Designing a minibinder against a bacterial YdhG-like domain-containing protein

The starting design is a helical minibinder of 66 residues that lays its first helix across the strands and neighboring loops of its target, a bacterial YdhG-like domain-containing protein. All structures and outcomes here are computed, and experiments might show different effects on binding.

Target sequence: MVVINTFSDFLAKIDNVNHRERTEAILDWILKTFPNLKPEIKWNQPMFTDHGTYIIGFSTAKKHLAVAPEEVTIAKFSDQIKNSGYSHTKGLFRIGWEQEVDYKLLEEIIKFNIEDKLDTTTFWR

Starting binder sequence: DEKEIKLFIMFLVDKYVDDDDEVEKISEKAEKPAFKIIKENGEISREDMTKFTFDVIKEELGINLQ

The predicted pose of the binder on its target:
């Protein structure tokens, strides 16, 4: 319930039903898999924080879902991101709407950020 | 905060630019006027940041929207 209410305005702005359902499924999966993460909206973008620090954020585009787990994590997982078939910049990677969602990759990325930022007291690493 | 600004700009550029390297180039160019406004005013609105980013996209892609 809290996840749906927190992200409802963001999800409602996604016109394509399949894109909206994919995005909702990913966000819901994150909360179920990592129930201690806090869902937040900042600058109209959905994100998750842990003890006040940024863990991962999302944005929708015409052809893909953009996933931003911070630059350090992109660099660490760049080979695995590429092996899943996803392009990336320094700060985000792209899951095309026609591509399969690699939930194992997402789980490893989020787990790494939670563990790496246990002692982080600032919003950004 | 610069990191927050950088991410917002990159998400916005990413919506309109397909090539990964172009996303990075355009994002870096759009950051400069945003950081100047933060230095001068202490903050920047989401609306101003969007405008500056969109203007850079238009210039770099060679699009004239009237």

The early turns of binder helix 1 lie against target W43 and W124. Farther along, binder F11 rests on the strands, and binder D14 reaches target H64 and R94. Helix 2 meets the target loop carrying T89 and K90, while helix 3 touches target W43. Each new design is compared with the parent, the best design so far, and mutations always refer to the binder.

Design 1 combines K3R and M10A, and predicted affinity is about the same. Like lysine, arginine lies against target W124 and hydrogen bonds to the backbone of target R125. Alanine gives up most of the methionine's contact with target T89, G91 and L92, which suggests that this packing is dispensable, unless the arginine compensates. The starting design remains the parent.

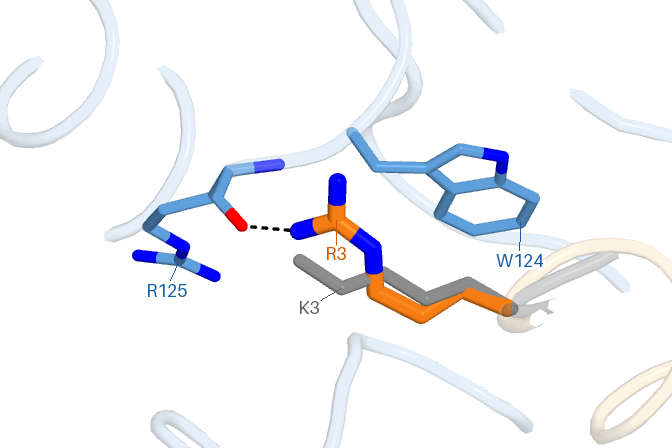
K3R is shown beside target W124 and R125, with the old side chain in gray, the new one in orange and target residues in blue. Only one of the repeated predictions is pictured each time, with dashes for its possible hydrogen bonds; the text counts only contacts that most of the models share.

Design 2, with E4S and E24D, is predicted to bind better. Serine loses the glutamate's salt bridge to target K42 and hydrogen bonds to target W124 instead of W43. The shorter acid at position 24 keeps its contacts with target T89 and K90, and binder E28 gains a salt bridge to K90. Shorter side chains may let the helices settle more comfortably, though neither mutation can be credited alone. Both carry forward in the new parent.

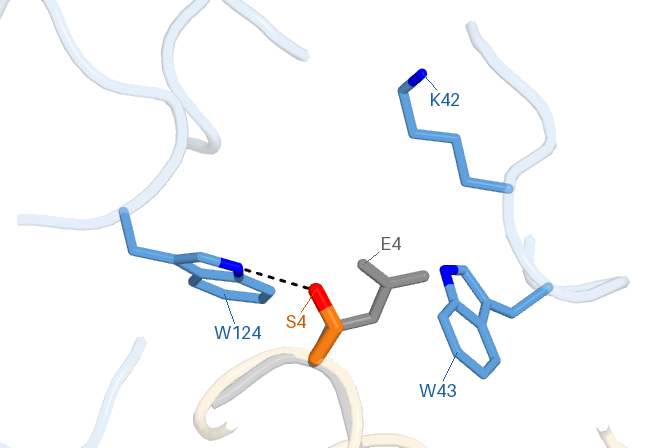
E4S is shown with target K42, W43 and W124.

In design 3, D20E and R46H are together predicted to be neutral. Glutamate preserves the hydrogen bond to target S87 and the salt bridge to target R94 while touching more of the surrounding loop. Histidine takes over the arginine's contact with target W43. The main interactions persist, and the parent is unchanged.

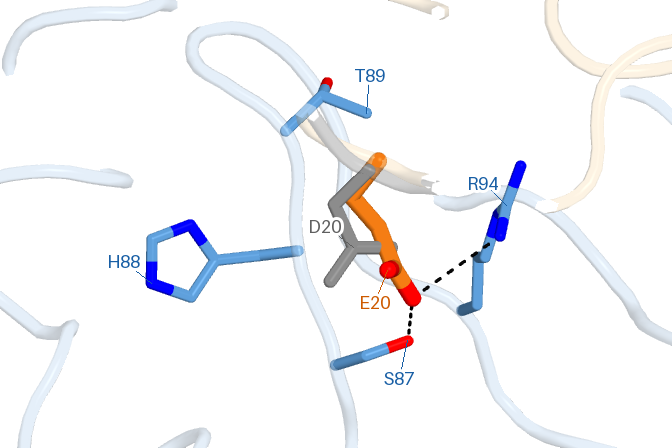
D20E is shown with target S87, H88, T89 and R94.

Design 4 carries F11H and D24H and is expected to be a much weaker binder. H11 forms hydrogen bonds to target Q45 and S59 but loses the phenylalanine's nonpolar contacts with target A66, A68 and L92. H24 no longer touches target T89 or bonds to the backbone of K90, and the salt bridge from binder E28 disappears. Either site could account for the decline, and both mutations are discarded.

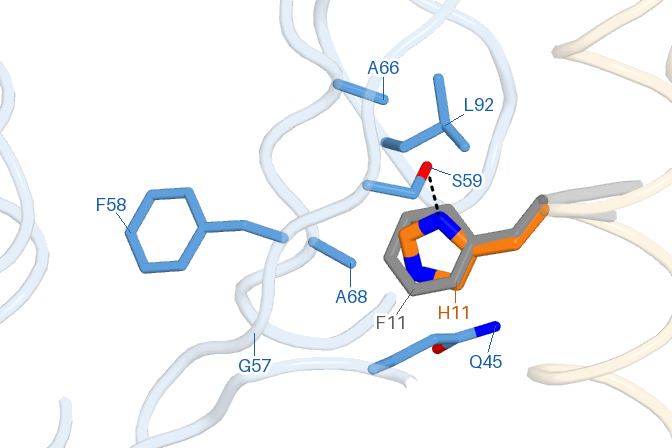
F11H is shown with target Q45, F58, S59, A66, A68 and L92.

Design 5 makes the single mutation D18E, with no appreciable change in predicted affinity. Either acid pairs with target K63, whose flexible side chain can presumably accommodate the extra length. The hydrogen bond to target R94 comes from the binder backbone and also persists. The parent keeps D18.

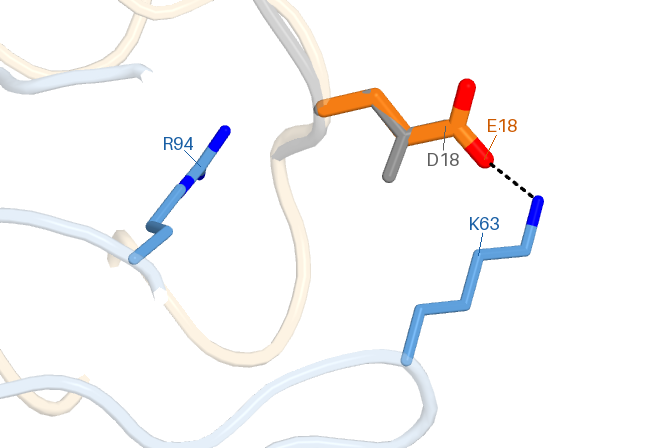
D18E is shown with target K63 and R94.

With F8Y and D24W, design 6 is a far poorer predicted binder. Tyrosine contacts target W43 as phenylalanine did. Tryptophan still touches target K90 but loses the backbone hydrogen bond and the contact with T89, and binder E28 again parts from K90. The resemblance to design 4 suggests that a ring in place of the acid suits this loop poorly, although F8Y may contribute. Neither mutation is kept.

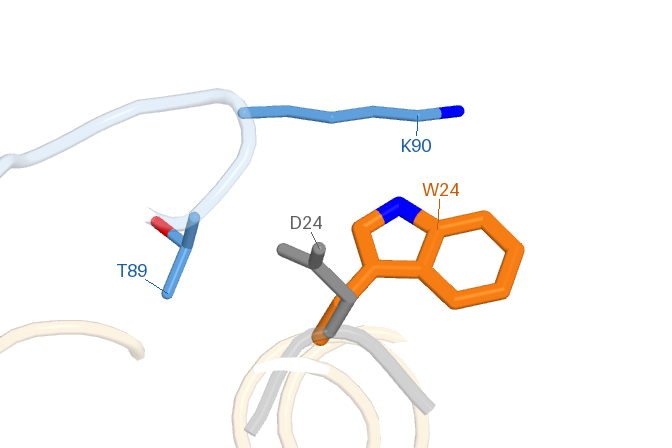
D24W is shown with target T89 and K90.

Design 7 introduces K3I and R46F and is predicted to bind about as well as the parent. Isoleucine stays against target W124 but cannot hydrogen bond to the backbone of target R125. Phenylalanine adds contact with target M1 to that with W43. These changes may be small or may cancel, and design 2 remains the parent.

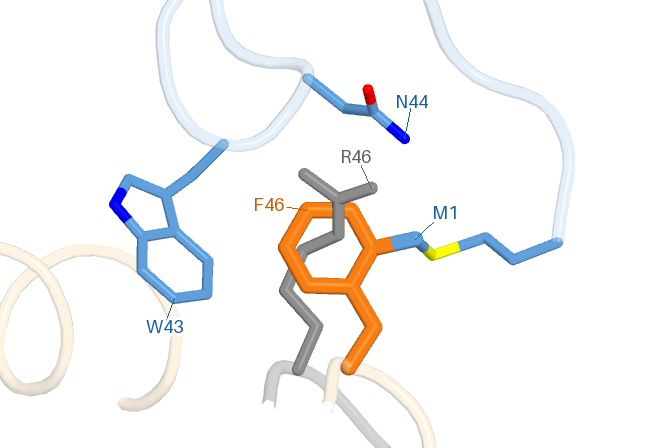
R46F is shown with target M1, W43 and N44.

In design 8, the pairing of L7W and D20P is predicted to be beneficial. Leucine touches target Y54 and W124, whereas the larger tryptophan also reaches target W43, Q45 and M47 and hydrogen bonds to Y54. Proline gives up the aspartate's bonds to target S87 and R94 and only grazes that region. Fuller packing at position 7 is one plausible explanation, but proline could also help by stiffening the start of helix 2. This design becomes the parent.

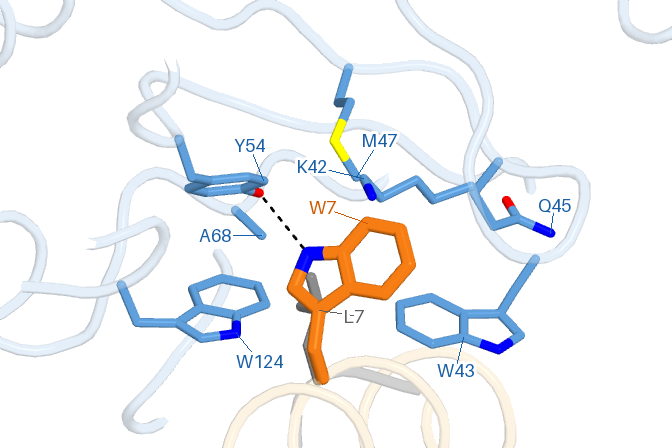
L7W is shown with target W43, Q45, M47, Y54 and W124.

Design 9 has W7V and F11K, and its predicted affinity is lower. Valine retains only the contact with target W124. Lysine lies along target Q45 and S59, leaving the phenylalanine's other partners, and binder K15 loses its hydrogen bond to S59. Reduced packing and a charge near a largely nonpolar surface could both be costly. The parent stands.

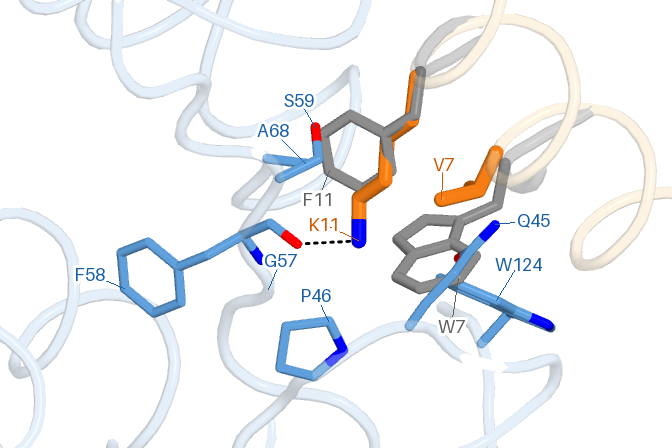
F11K and W7V are shown with target Q45, F58, S59, A68 and W124.

Design 10, carrying D14H and P20A, is predicted to bind worse. Histidine hydrogen bonds to target S59 and H64, but the salt bridge to target R94 gives way to a bond from the binder backbone. Alanine, like proline, makes little contact. The lost charge pair is a likely cause, though removing proline may also matter. Both mutations are dropped.

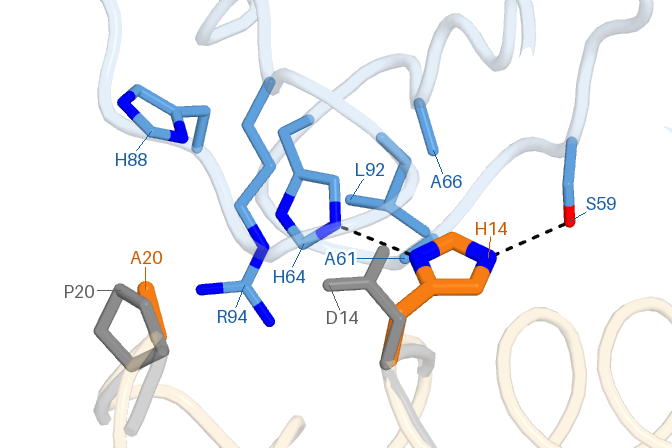
D14H and P20A are shown with target S59, H64, H88, L92 and R94.

Design 11 changes only the first residue, D1S, and is expected to be a stronger binder. Both aspartate and serine merely brush target W124, so the contacts do not explain the gain. S1 carries forward in the new parent.

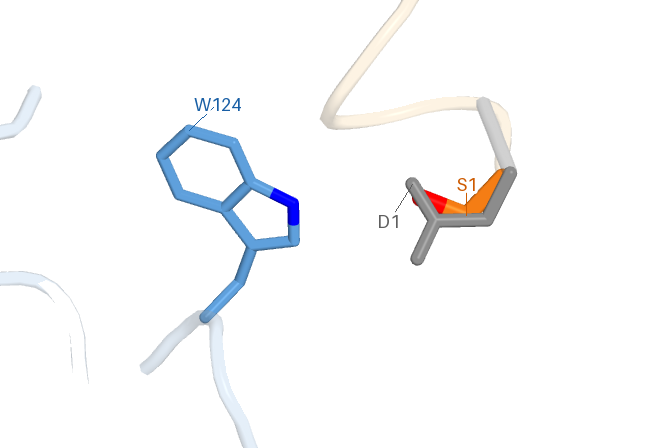
D1S is shown beside target W124.

In design 12, W7L and D24E restore two starting residues, and the combination is predicted to be neutral. Leucine withdraws from target W43, Q45 and M47 and lacks the hydrogen bond to Y54. Glutamate keeps the aspartate's contacts with target T89 and K90, although binder E28 loses its salt bridge. This result cautions against crediting the earlier gains to W7 or D24 alone. Design 11 remains the parent.

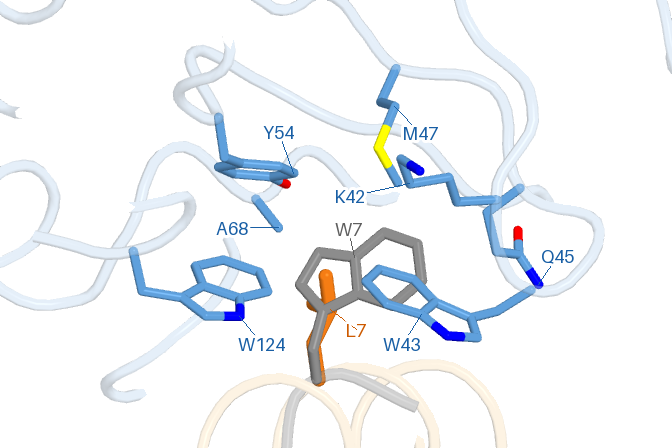
W7L is shown with target W43, Q45, M47, Y54 and W124.

Design 13 pairs D18E with E28S, leaving predicted affinity essentially unchanged. E18 again preserves the salt bridge to target K63, while S28 makes no lasting contact with the target. Since D18E alone has little predicted effect in design 5, the bridge from binder E28 to target K90 appears to add little. Neither mutation is adopted.

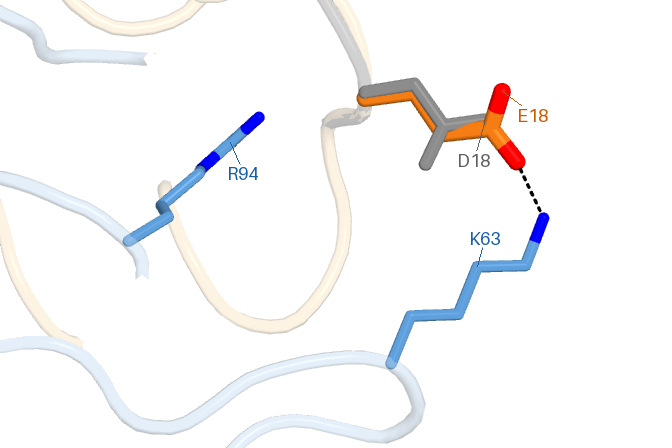
D18E is shown with target K63 and R94.

The single mutation in design 14, D24A, is predicted to be deleterious. Alanine loses the contacts with target T89 and K90, including the hydrogen bond to the K90 backbone. The E28 salt bridge also disappears, but design 13 suggests that this loss is tolerable. The acid at position 24 therefore seems to secure helix 2 against the loop, and it stays in the parent.

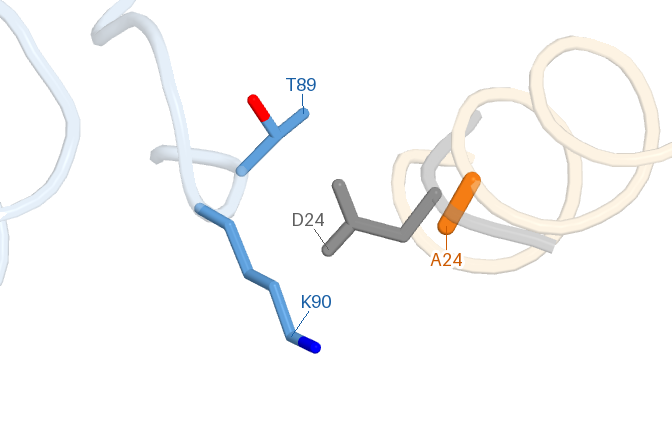
D24A is shown with target T89 and K90.

Design 15 combines F11V and R46M and is a better predicted binder. Valine touches only target Q45, giving up the ring's contacts with target F58, S59, A66, A68 and L92. Methionine lies against target M1 and W43, where the parent's arginine scarcely engages the target. This nonpolar contact may help, although F46 makes a similar one in design 7 without a net gain. A large ring at position 11 is evidently not required. Both mutations pass into the new parent.

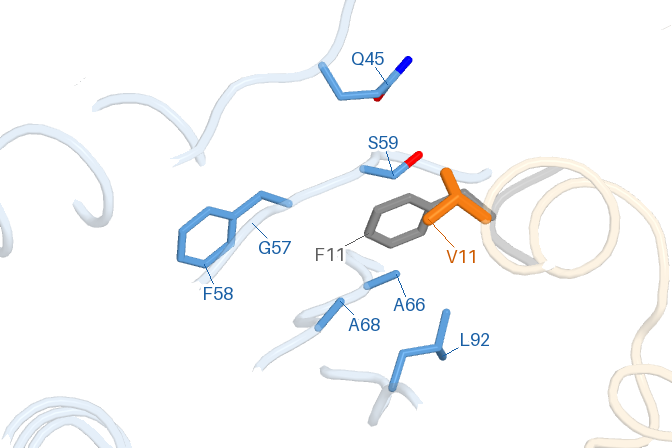
F11V is shown with target Q45, F58, S59, A66, A68 and L92.

For design 16, with K3D and K15Y, predicted affinity is lower. Aspartate still touches target W124 but loses the hydrogen bond to the backbone of R125. Tyrosine rests against target T60 and A61 without the lysine's hydrogen bonds to S59 and the T60 backbone. Design 7 tolerates losing the R125 bond, so the cause may be the loss of K15 or the new negative charge at position 3. The parent is retained.

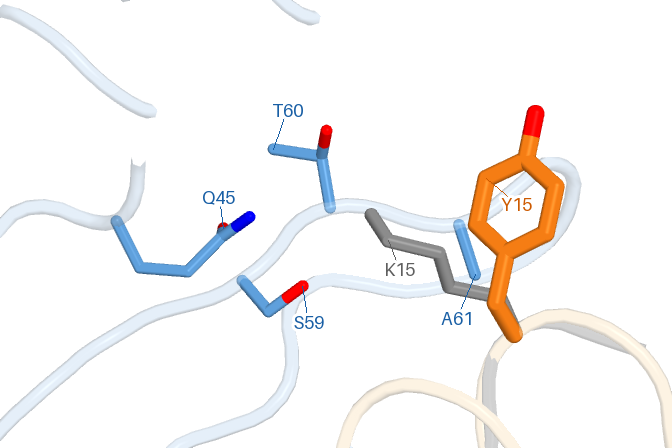
K15Y is shown with target S59, T60 and A61.

Design 17 introduces S4W and D14L and is predicted to bind much worse. Tryptophan contacts target W43 and W124 but loses the serine's hydrogen bond, and binder W7 separates from target Y54, perhaps through crowding. Leucine can neither hydrogen bond to target H64 nor form a salt bridge with R94. As in design 10, removal of D14 accompanies a decline without being isolated as its cause. Both mutations are rejected.

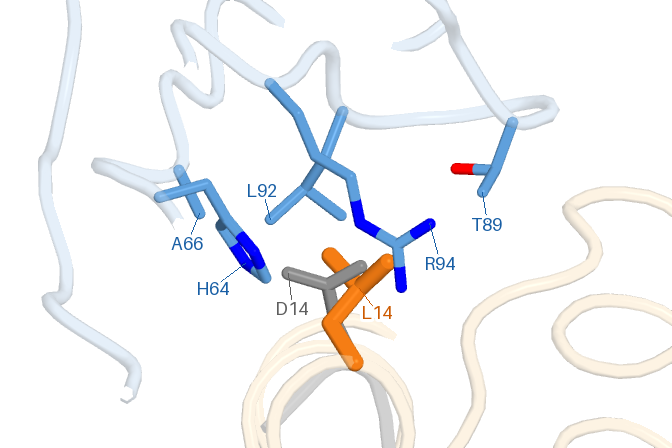
D14L is shown with target H64, L92 and R94.

The best design overall is design 15, which carries D1S, E4S, L7W, F11V, D20P, E24D and R46M. It is predicted to bind far better than the starting design, and its interface is modelled with confidence.

Final binder sequence: SEKSIKWFIMVLVDKYVDDPDEVDKISEKAEKPAFKIIKENGEISMEDMTKFTFDVIKEELGINLQ

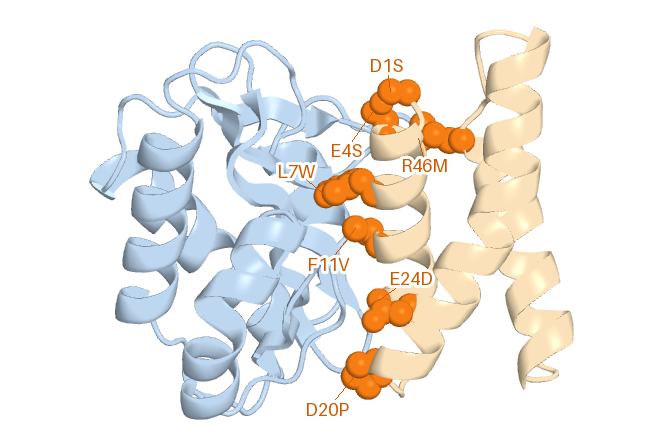
The final complex is shown with the target in pale blue, the binder in pale orange and side chains that differ from the start as orange spheres.

The predictions favor a binder that covers the aromatic region around target W43, Y54 and W124 with mostly nonpolar side chains: tryptophan or leucine at position 7, phenylalanine at 8 and methionine at 46, alongside a small serine at 4. At position 11, valine or phenylalanine is preferred, since designs with histidine or lysine there fare worse. Serine is favored over aspartate at position 1, for reasons the contacts do not reveal.

The rest of the site favors specific polar partners. The clearest case is an acid at binder position 24, bonded to the backbone of target K90, where alanine and bulky rings are best avoided. Evidence from paired mutations also supports keeping binder D14 against target H64 and R94 and binder K15 against target S59 and T60, and avoiding tryptophan at position 4. Either acid serves at position 18, opposite target K63. Salt bridges from positions 4, 20 and 28 can be given up in designs whose predicted affinity holds or rises, so the placement of a charge appears to matter more than the number of charge pairs.